Mutations in a minibinder against an Aquificota gamma-glutamylcyclotransferase family protein

The binder covers a patch of this Aquificota gamma-glutamylcyclotransferase family protein where two helices present hydrophobic side chains, bordered by loops bearing tyrosines and charged residues. The 65-residue minibinder meets it mainly with its first and third helices. All structures and effects on binding described here come from computation, not experiment.

Target sequence: MKILVFVYGTLKKGFENYHFLKNCKFIGNAKTKYKYALYEKVYPYVSHSPQISHIYGEVYEINNLVLKNLDMLEGHPNEYKREIVPVILDNINKEIRAWMYFNDKYKGGKLIPFGIYTK

Starting binder sequence: MLTEKEVVEIIIRRLERVIAEYPGTNSAEVRREIEEFKRKVNSPENYVGLAREINRVKHRYIFAQ

Backbone model:
Amino acid sequence: MKILVFVYGTLKKGFENYHFLKNCKFIGNAKTKYKYALYEKVYPYVSHSPQISHIYGEVYEINNLVLKNLDMLEGHPNEYKREIVPVILDNINKEIRAWMYFNDKYKGGKLIPFGIYTK
Amino acid sequence: MLTEKEVVEIIIRRLERVIAEYPGTNSAEVRREIEEFKRKVNSPENYVGLAREINRVKHRYIFAQ
């Protein structure tokens, strides 16, 4: 079964945790269909509200073992919770559904108002 | 492909980075917990459970700052 993950933070190409995904098929750059809030406190996190911006990132095709490793890294389900969301692939403007990690519990992060995590 | 042990080792290093970047009054306590995690990763009962514990400590520390 094909598993798609949308990553917006340290798992992106060129970021510190990319090695979790470097052997996986890169599907494309994408943005979330809906608006969320991207924050940063040491690490990035996205909350469902307030609805500030689309979140920009990358989609990879992964297997169950990689998903297990991502769940370990993200502390799913206790720290971050993943859910399937619609994202729009930039190059073909096509809607697809991918796993995305959210955290609605964290407070005090710095808002990133344009939804693009950079270092 | 990363092994479970390798993932736990990465999570430990993330916690070390957090306390280095955000030193605080409870960082000595967390450093002791890190040393115990390093010991446990070499004689583990459960890598997934250990990862969960380390992430809980990291979250607690970040949001206490």
């Amino acid at each position: 079964m094909k598993i798609l993950v949308f990553v917006y933070g340290t798992l992106k190409k060129g970021f510190e945790n990319y090695h979790f995904l470097k052997n996986c098929k890169f599907i494309g750059n994408a943005k979330t269909k809906y608006k969320y809030a991207l924050y940063e406190k040491v690490y990035p996190y996205v909350s469902h509200s307030p609805q500030i911006s689309h979140i920009y990132g990358e989609v990879y095709e992964i297997n169950n073992l990689v998903l297990k490793n991502l769940d370990m890294l993200e502390g799913h389900p206790n720290e971050y919770k993943r859910e399937i969301v619609p994202v729009i692939l930039d190059n073909i403007n096509k809607e697809i559904r991918a796993w995305m990690y959210f955290n609605d519990k964290y407070k005090g992060g710095k808002l990133i108002p344009f939804g693009i995590y950079t270092k | 492909m990363l092994t479970e042990k390798e993932v736990v080792e990465i999570i430990i290093r993330r916690l070390e980075r957090v306390i280095a970047e955000y030193p605080g009054t409870n960082s000595a306590e967390v450093r002791r917990e890190i040393e115990e995690f390093k010991r446990k990763v070499n004689s583990p009962e459960n890598y997934v459970g250990l990862a969960r514990e380390i992430n809980r400590v990291k979250h607690r520390y970040i949001f206490a700052q």

Each mutant is made from, and compared with, the incumbent, the best design so far.

With Val7Pro, Ile10Lys, Ile11Val and Ala51Met together, the binder is much less likely to bind, by the model. The original residues cover the target's His19, Phe20, Asn69, Met72 and Leu73, whereas the mutant has no reliable docked position. Proline may disrupt the first helix, but no single mutation can be blamed.

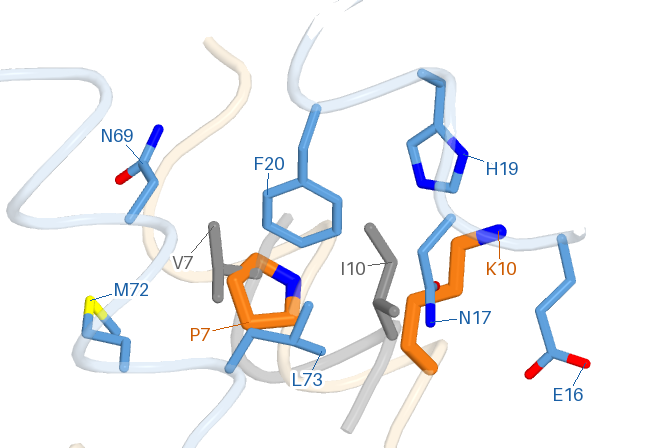
Ile10Lys and Val7Pro overlaid on the earlier pose near target His19, Phe20 and Met72, with old side chains gray, new ones orange and target residues blue. Throughout, dashed lines are the polar contacts of just the one model drawn; the description keeps to bonds found in a majority of the models.

Glu4Asp is computed to be strongly unfavorable. The glutamate forms a salt bridge with target Lys68 and rests against Met72; with aspartate, the model cannot place the binder confidently. The charge is unchanged, so the shorter reach probably matters.

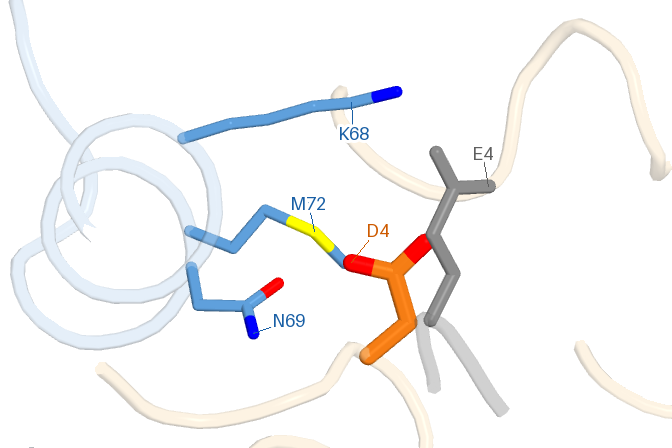
Glu4Asp overlaid on the earlier pose, with target Lys68, Asn69 and Met72.

Ile62Leu makes the binder much more likely to bind, by the model, and gives a new incumbent. Isoleucine touches target Lys41, while leucine, branching farther from the backbone, also reaches Val42 and may fit this loop better. Elsewhere, binder Arg14 trades a hydrogen bond to the backbone of target Leu73 for one between its own backbone and target Tyr43.

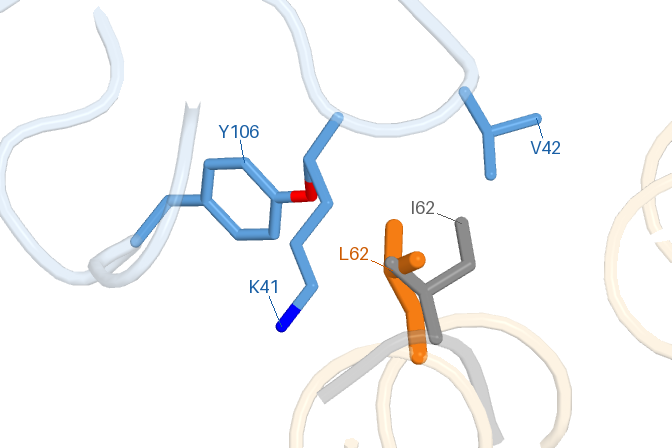
Ile62Leu with target Lys41, Val42 and Tyr106.

Met1Phe is computed to be unfavorable. Both side chains lie against target Leu65 and Val66, so the local contacts offer no explanation. Farther away, binder Phe63 picks up target Lys107, and binder Arg14 loses its hydrogen bond to target Tyr43.

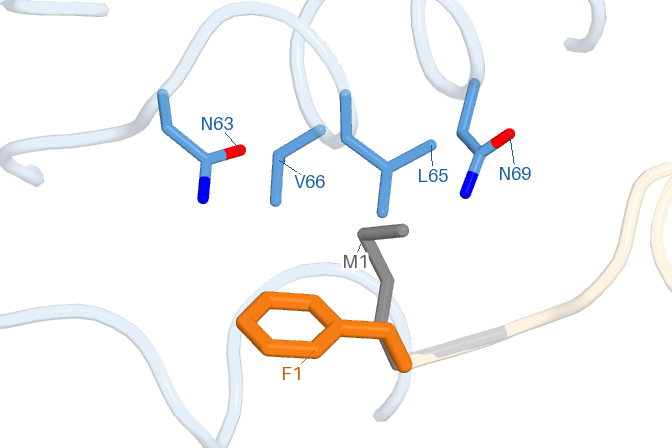
Met1Phe with target Leu65, Val66 and Asn69.

The combination of Glu4Arg, Ile11Leu, Arg14Gln and Asn55Ala is far less likely to bind, by the model. Binder Arg4 puts a positive charge beside target Lys68 in place of the salt bridge, and Ala55 cannot form asparagine's hydrogen bond to the backbone of target Met72. Binder Leu11 retains contact with target Leu73, while Gln14 leaves it and hydrogen-bonds to target Glu16 and Asn17. Repulsion is one plausible cause among several.

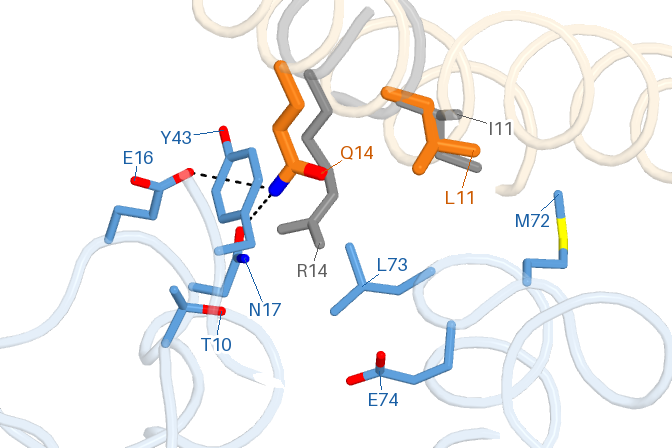
Arg14Gln and Ile11Leu with target Glu16, Asn17, Tyr43 and Leu73.

Ile10Thr, Arg14Lys, Ala51Gln and Asn55Ser are jointly computed to be very unfavorable. Binder Thr10 only grazes target His19 and Phe20, Lys14 keeps target Tyr43 but loses Leu73, and Ser55 bonds to target Glu79 instead of the Met72 backbone. Binder Gln51 still touches that methionine, but Val48 no longer does. A looser hold on this helix may contribute.

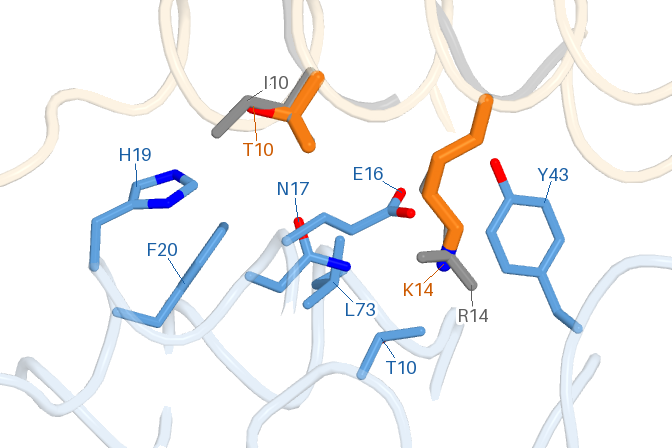
Arg14Lys and Ile10Thr with target His19, Phe20, Tyr43 and Leu73.

For Glu4Tyr, the computed effect is strongly unfavorable. A neutral ring replaces the salt-bridge partner of target Lys68, and no dependable pose emerges. Together with the aspartate result, this suggests that the position needs both negative charge and reach.

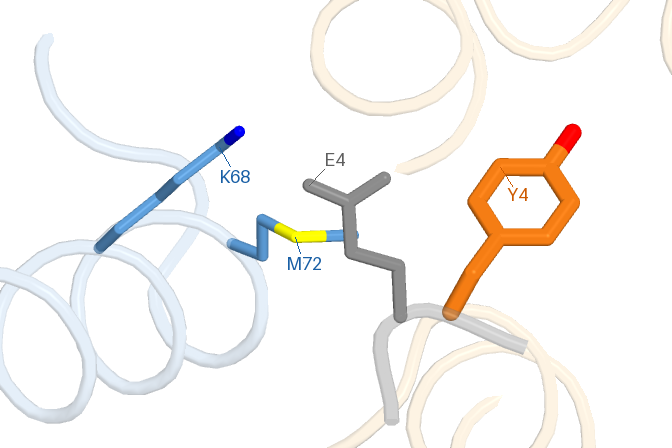
Glu4Tyr overlaid on the earlier pose, with target Lys68 and Met72.

Ala51Glu leaves the binder much less likely to bind, by the model. Like alanine, glutamate touches target Met72, but binder Val48 loses that residue and binder Leu62 loses target Val42. A larger, charged side chain probably suits this close hydrophobic contact poorly.

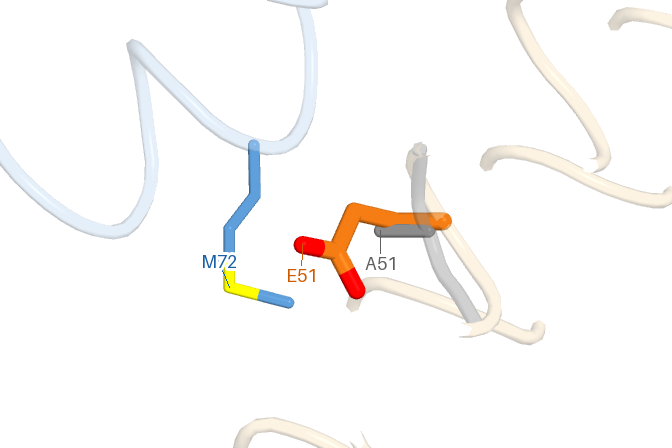
Ala51Glu with target Met72.

Arg52His is computed to be unfavorable. Arginine only brushes target Asn78, and histidine is similarly peripheral beside Gly75, His76 and Asn78. Any cost may be indirect, since binder Arg14 loses its hydrogen bond to target Tyr43 and binder Leu62 leaves target Val42.

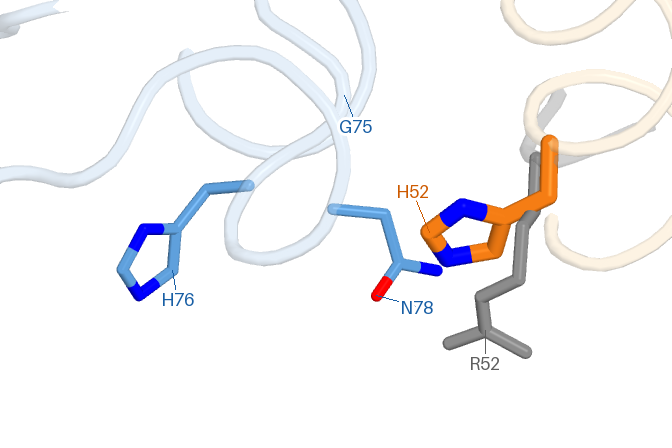
Arg52His with target Gly75, His76 and Asn78.

Carrying Met1Val, Arg14Met, Ile19Val and Asn42Gln, the binder is more likely to bind, by the model, and becomes the incumbent, with Leu62 retained. Binder Val1 keeps target Leu65 but not Val66, while positions 19 and 42 make no lasting target contact. Binder Met14 lies against target Tyr43 and Leu73 without the earlier hydrogen bond, and binder Val18 and Tyr22 gain contacts along target Lys41 to Tyr43. An uncharged, flexible chain may suit this hydrophobic spot, although its contribution is not isolated.

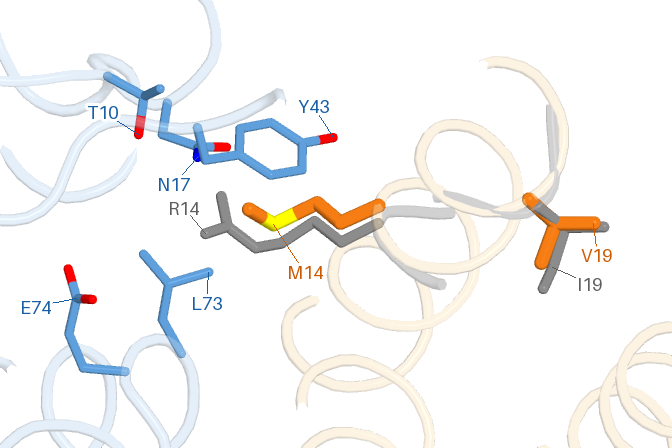
Arg14Met and Ile19Val with target Asn17, Tyr43 and Leu73.

Val1Ala, Tyr22Phe, Ala51Thr and Phe63Trp together are computed to be highly unfavorable. Binder Ala1 loses target Leu65, Phe22 loses target Lys41, and Trp63 keeps target Tyr106 but gives up Lys41 and Tyr45. Target Met72 loses its contacts with binder positions 48 and 51 and its hydrogen bond from Asn55, suggesting that the third helix sits less snugly.

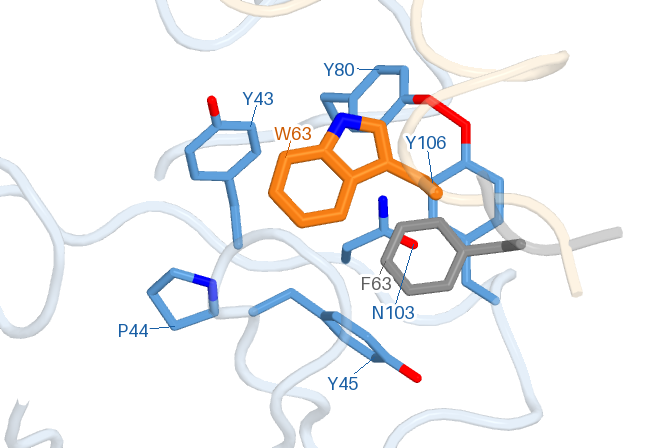
Phe63Trp with target Tyr45 and Tyr106, the old binder overlaid on the new pose.

By the model, Val7Ser makes the binder far less likely to bind. Valine nestles among target Phe20, Asn69 and Met72, whereas serine reaches only Phe20. The small polar side chain presumably leaves this largely hydrophobic site underfilled.

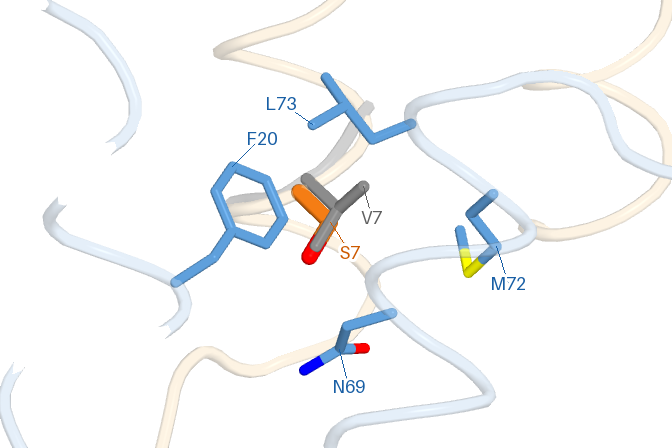
Val7Ser with target Phe20, Asn69 and Met72.

The set Ile11Val, Met14Leu, Glu21Ala and Tyr22Met is computed to be unfavorable. Binder Val11 scarcely reaches target Leu73, and Leu14 retains only target Tyr43. Binder Ala21 and Met22 make only glancing contact with target Val42, which their predecessors pressed against. The shorter side chains probably thin the packing at both sites.

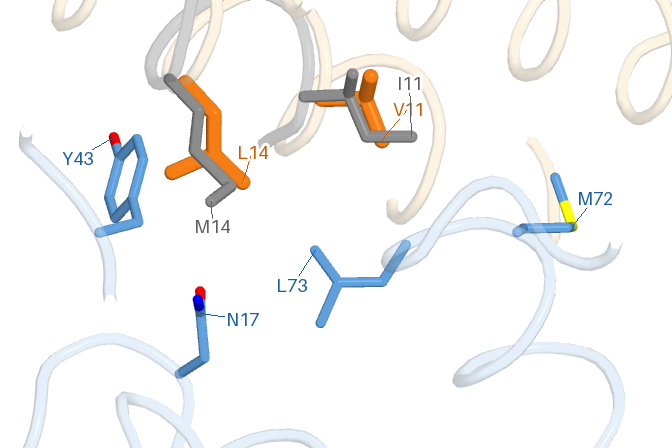
Met14Leu and Ile11Val with target Tyr43, Met72 and Leu73.

A mutant combining Val7Ala, Ile10Lys, Arg17Leu and Arg56Glu is much less likely to bind, by the model. Binder Ala7 loses target Met72, Lys10 loses target His19, and Leu17 forfeits the salt bridge to target Glu16 along with packing against Tyr43. Binder position 56, already marginal near target Glu79, now has no stable contact. The alanine echoes the serine result, but the causes cannot be separated.

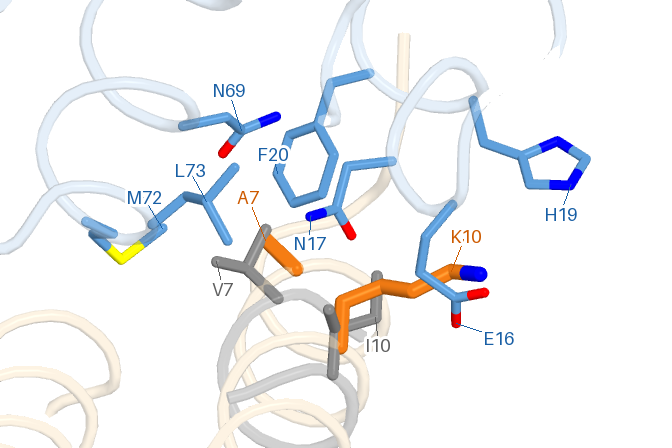
Ile10Lys and Val7Ala with target His19, Phe20 and Met72.

Ile10Thr, Thr25Val, Val30Thr and Phe63Leu are together computed to be about neutral, and the incumbent stays. Binder Thr10 keeps target Phe20 but not His19, Leu63 keeps only target Tyr106, and positions 25 and 30 remain off the interface. New contacts, including a hydrogen bond from binder Arg17 to the backbone of target Val42, may offset the losses.

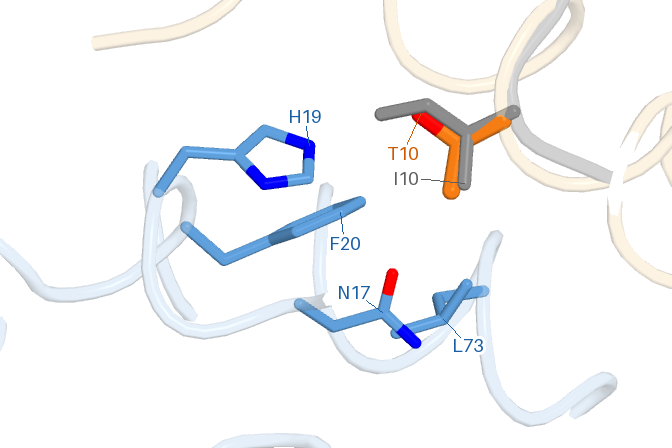
Ile10Thr with target His19, Phe20 and Leu73.

Ile10Thr alone leaves the binder about as likely to bind, by the model, and is not carried forward. Threonine again holds target Phe20 while releasing His19, and binder Met14 loses target Leu73. Both contacts therefore seem dispensable in this background.

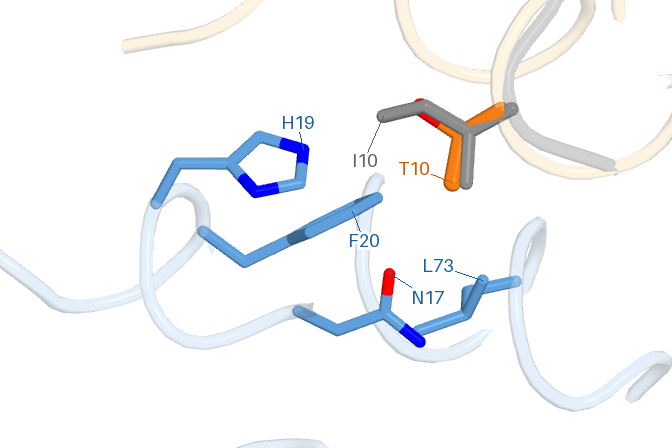
Ile10Thr with target Asn17, His19, Phe20 and Leu73.

Leu2Tyr, Val7Leu, Ile10Val and Gln65Tyr are computed to be strongly unfavorable as a group. Binder Tyr2 adds a hydrogen bond to target His19 and Leu7 reaches target Leu73, while Val10 loses His19 and binder Tyr65 lacks glutamine's faint contact with target Lys41. Binder Glu4 loses its salt bridge to target Lys68, and binder Val48 leaves target Met72. The added bulk may shift the first helix, trading useful contacts for lesser ones.

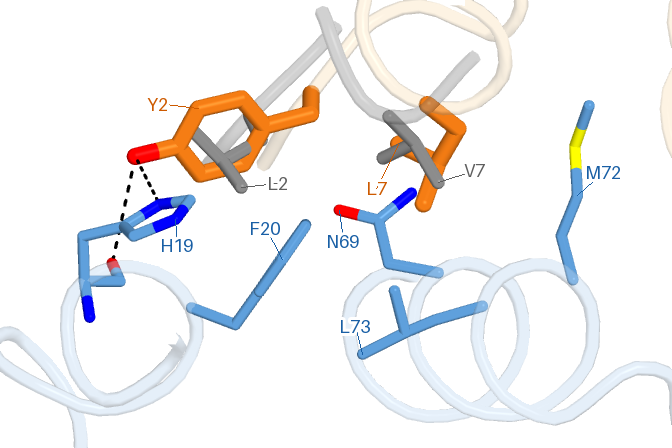
Val7Leu and Leu2Tyr with target His19, Phe20, Met72 and Leu73.

The best design carries Met1Val, Arg14Met, Ile19Val, Asn42Gln and Ile62Leu. By the model, it is far more likely to bind than the starting binder, and its interface is predicted with confidence.

Final binder sequence: VLTEKEVVEIIIRMLERVVAEYPGTNSAEVRREIEEFKRKVQSPENYVGLAREINRVKHRYLFAQ

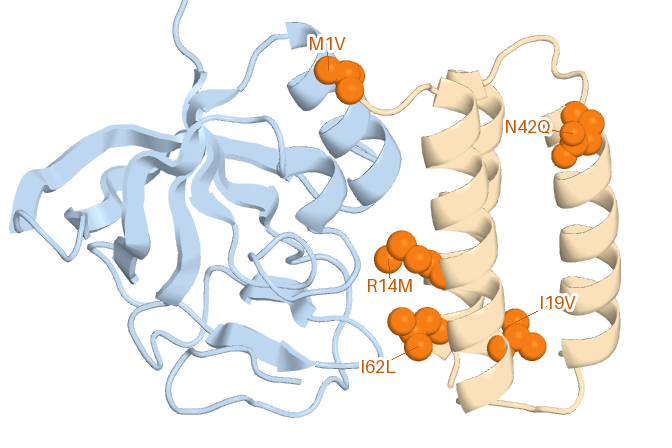
The final complex, with the target pale blue, the binder pale orange and side chains that differ from the start as orange spheres.

The predictions favor a binder that fits closely around target Phe20, Met72 and Leu73 and extends to the loop at Lys41 to Tyr43. Single mutations give the clearest guidance: glutamate at binder position 4 to reach target Lys68, a compact hydrophobic valine at 7, a small alanine at 51 against target Met72, and leucine rather than isoleucine at 62.

Combined mutations lend weaker support to binder Ile11 and Met14 over target Leu73, Arg17 opposite target Glu16, Tyr22 on target Lys41 and Val42, and Asn55 bonded to the Met72 backbone. Binder position 10 tolerates threonine, and position 63 accepts leucine in combination. The predictions argue against shortening the acid or removing its charge at binder position 4, placing a small polar residue at 7 or glutamate at 51, and introducing phenylalanine at 1 or histidine at 52.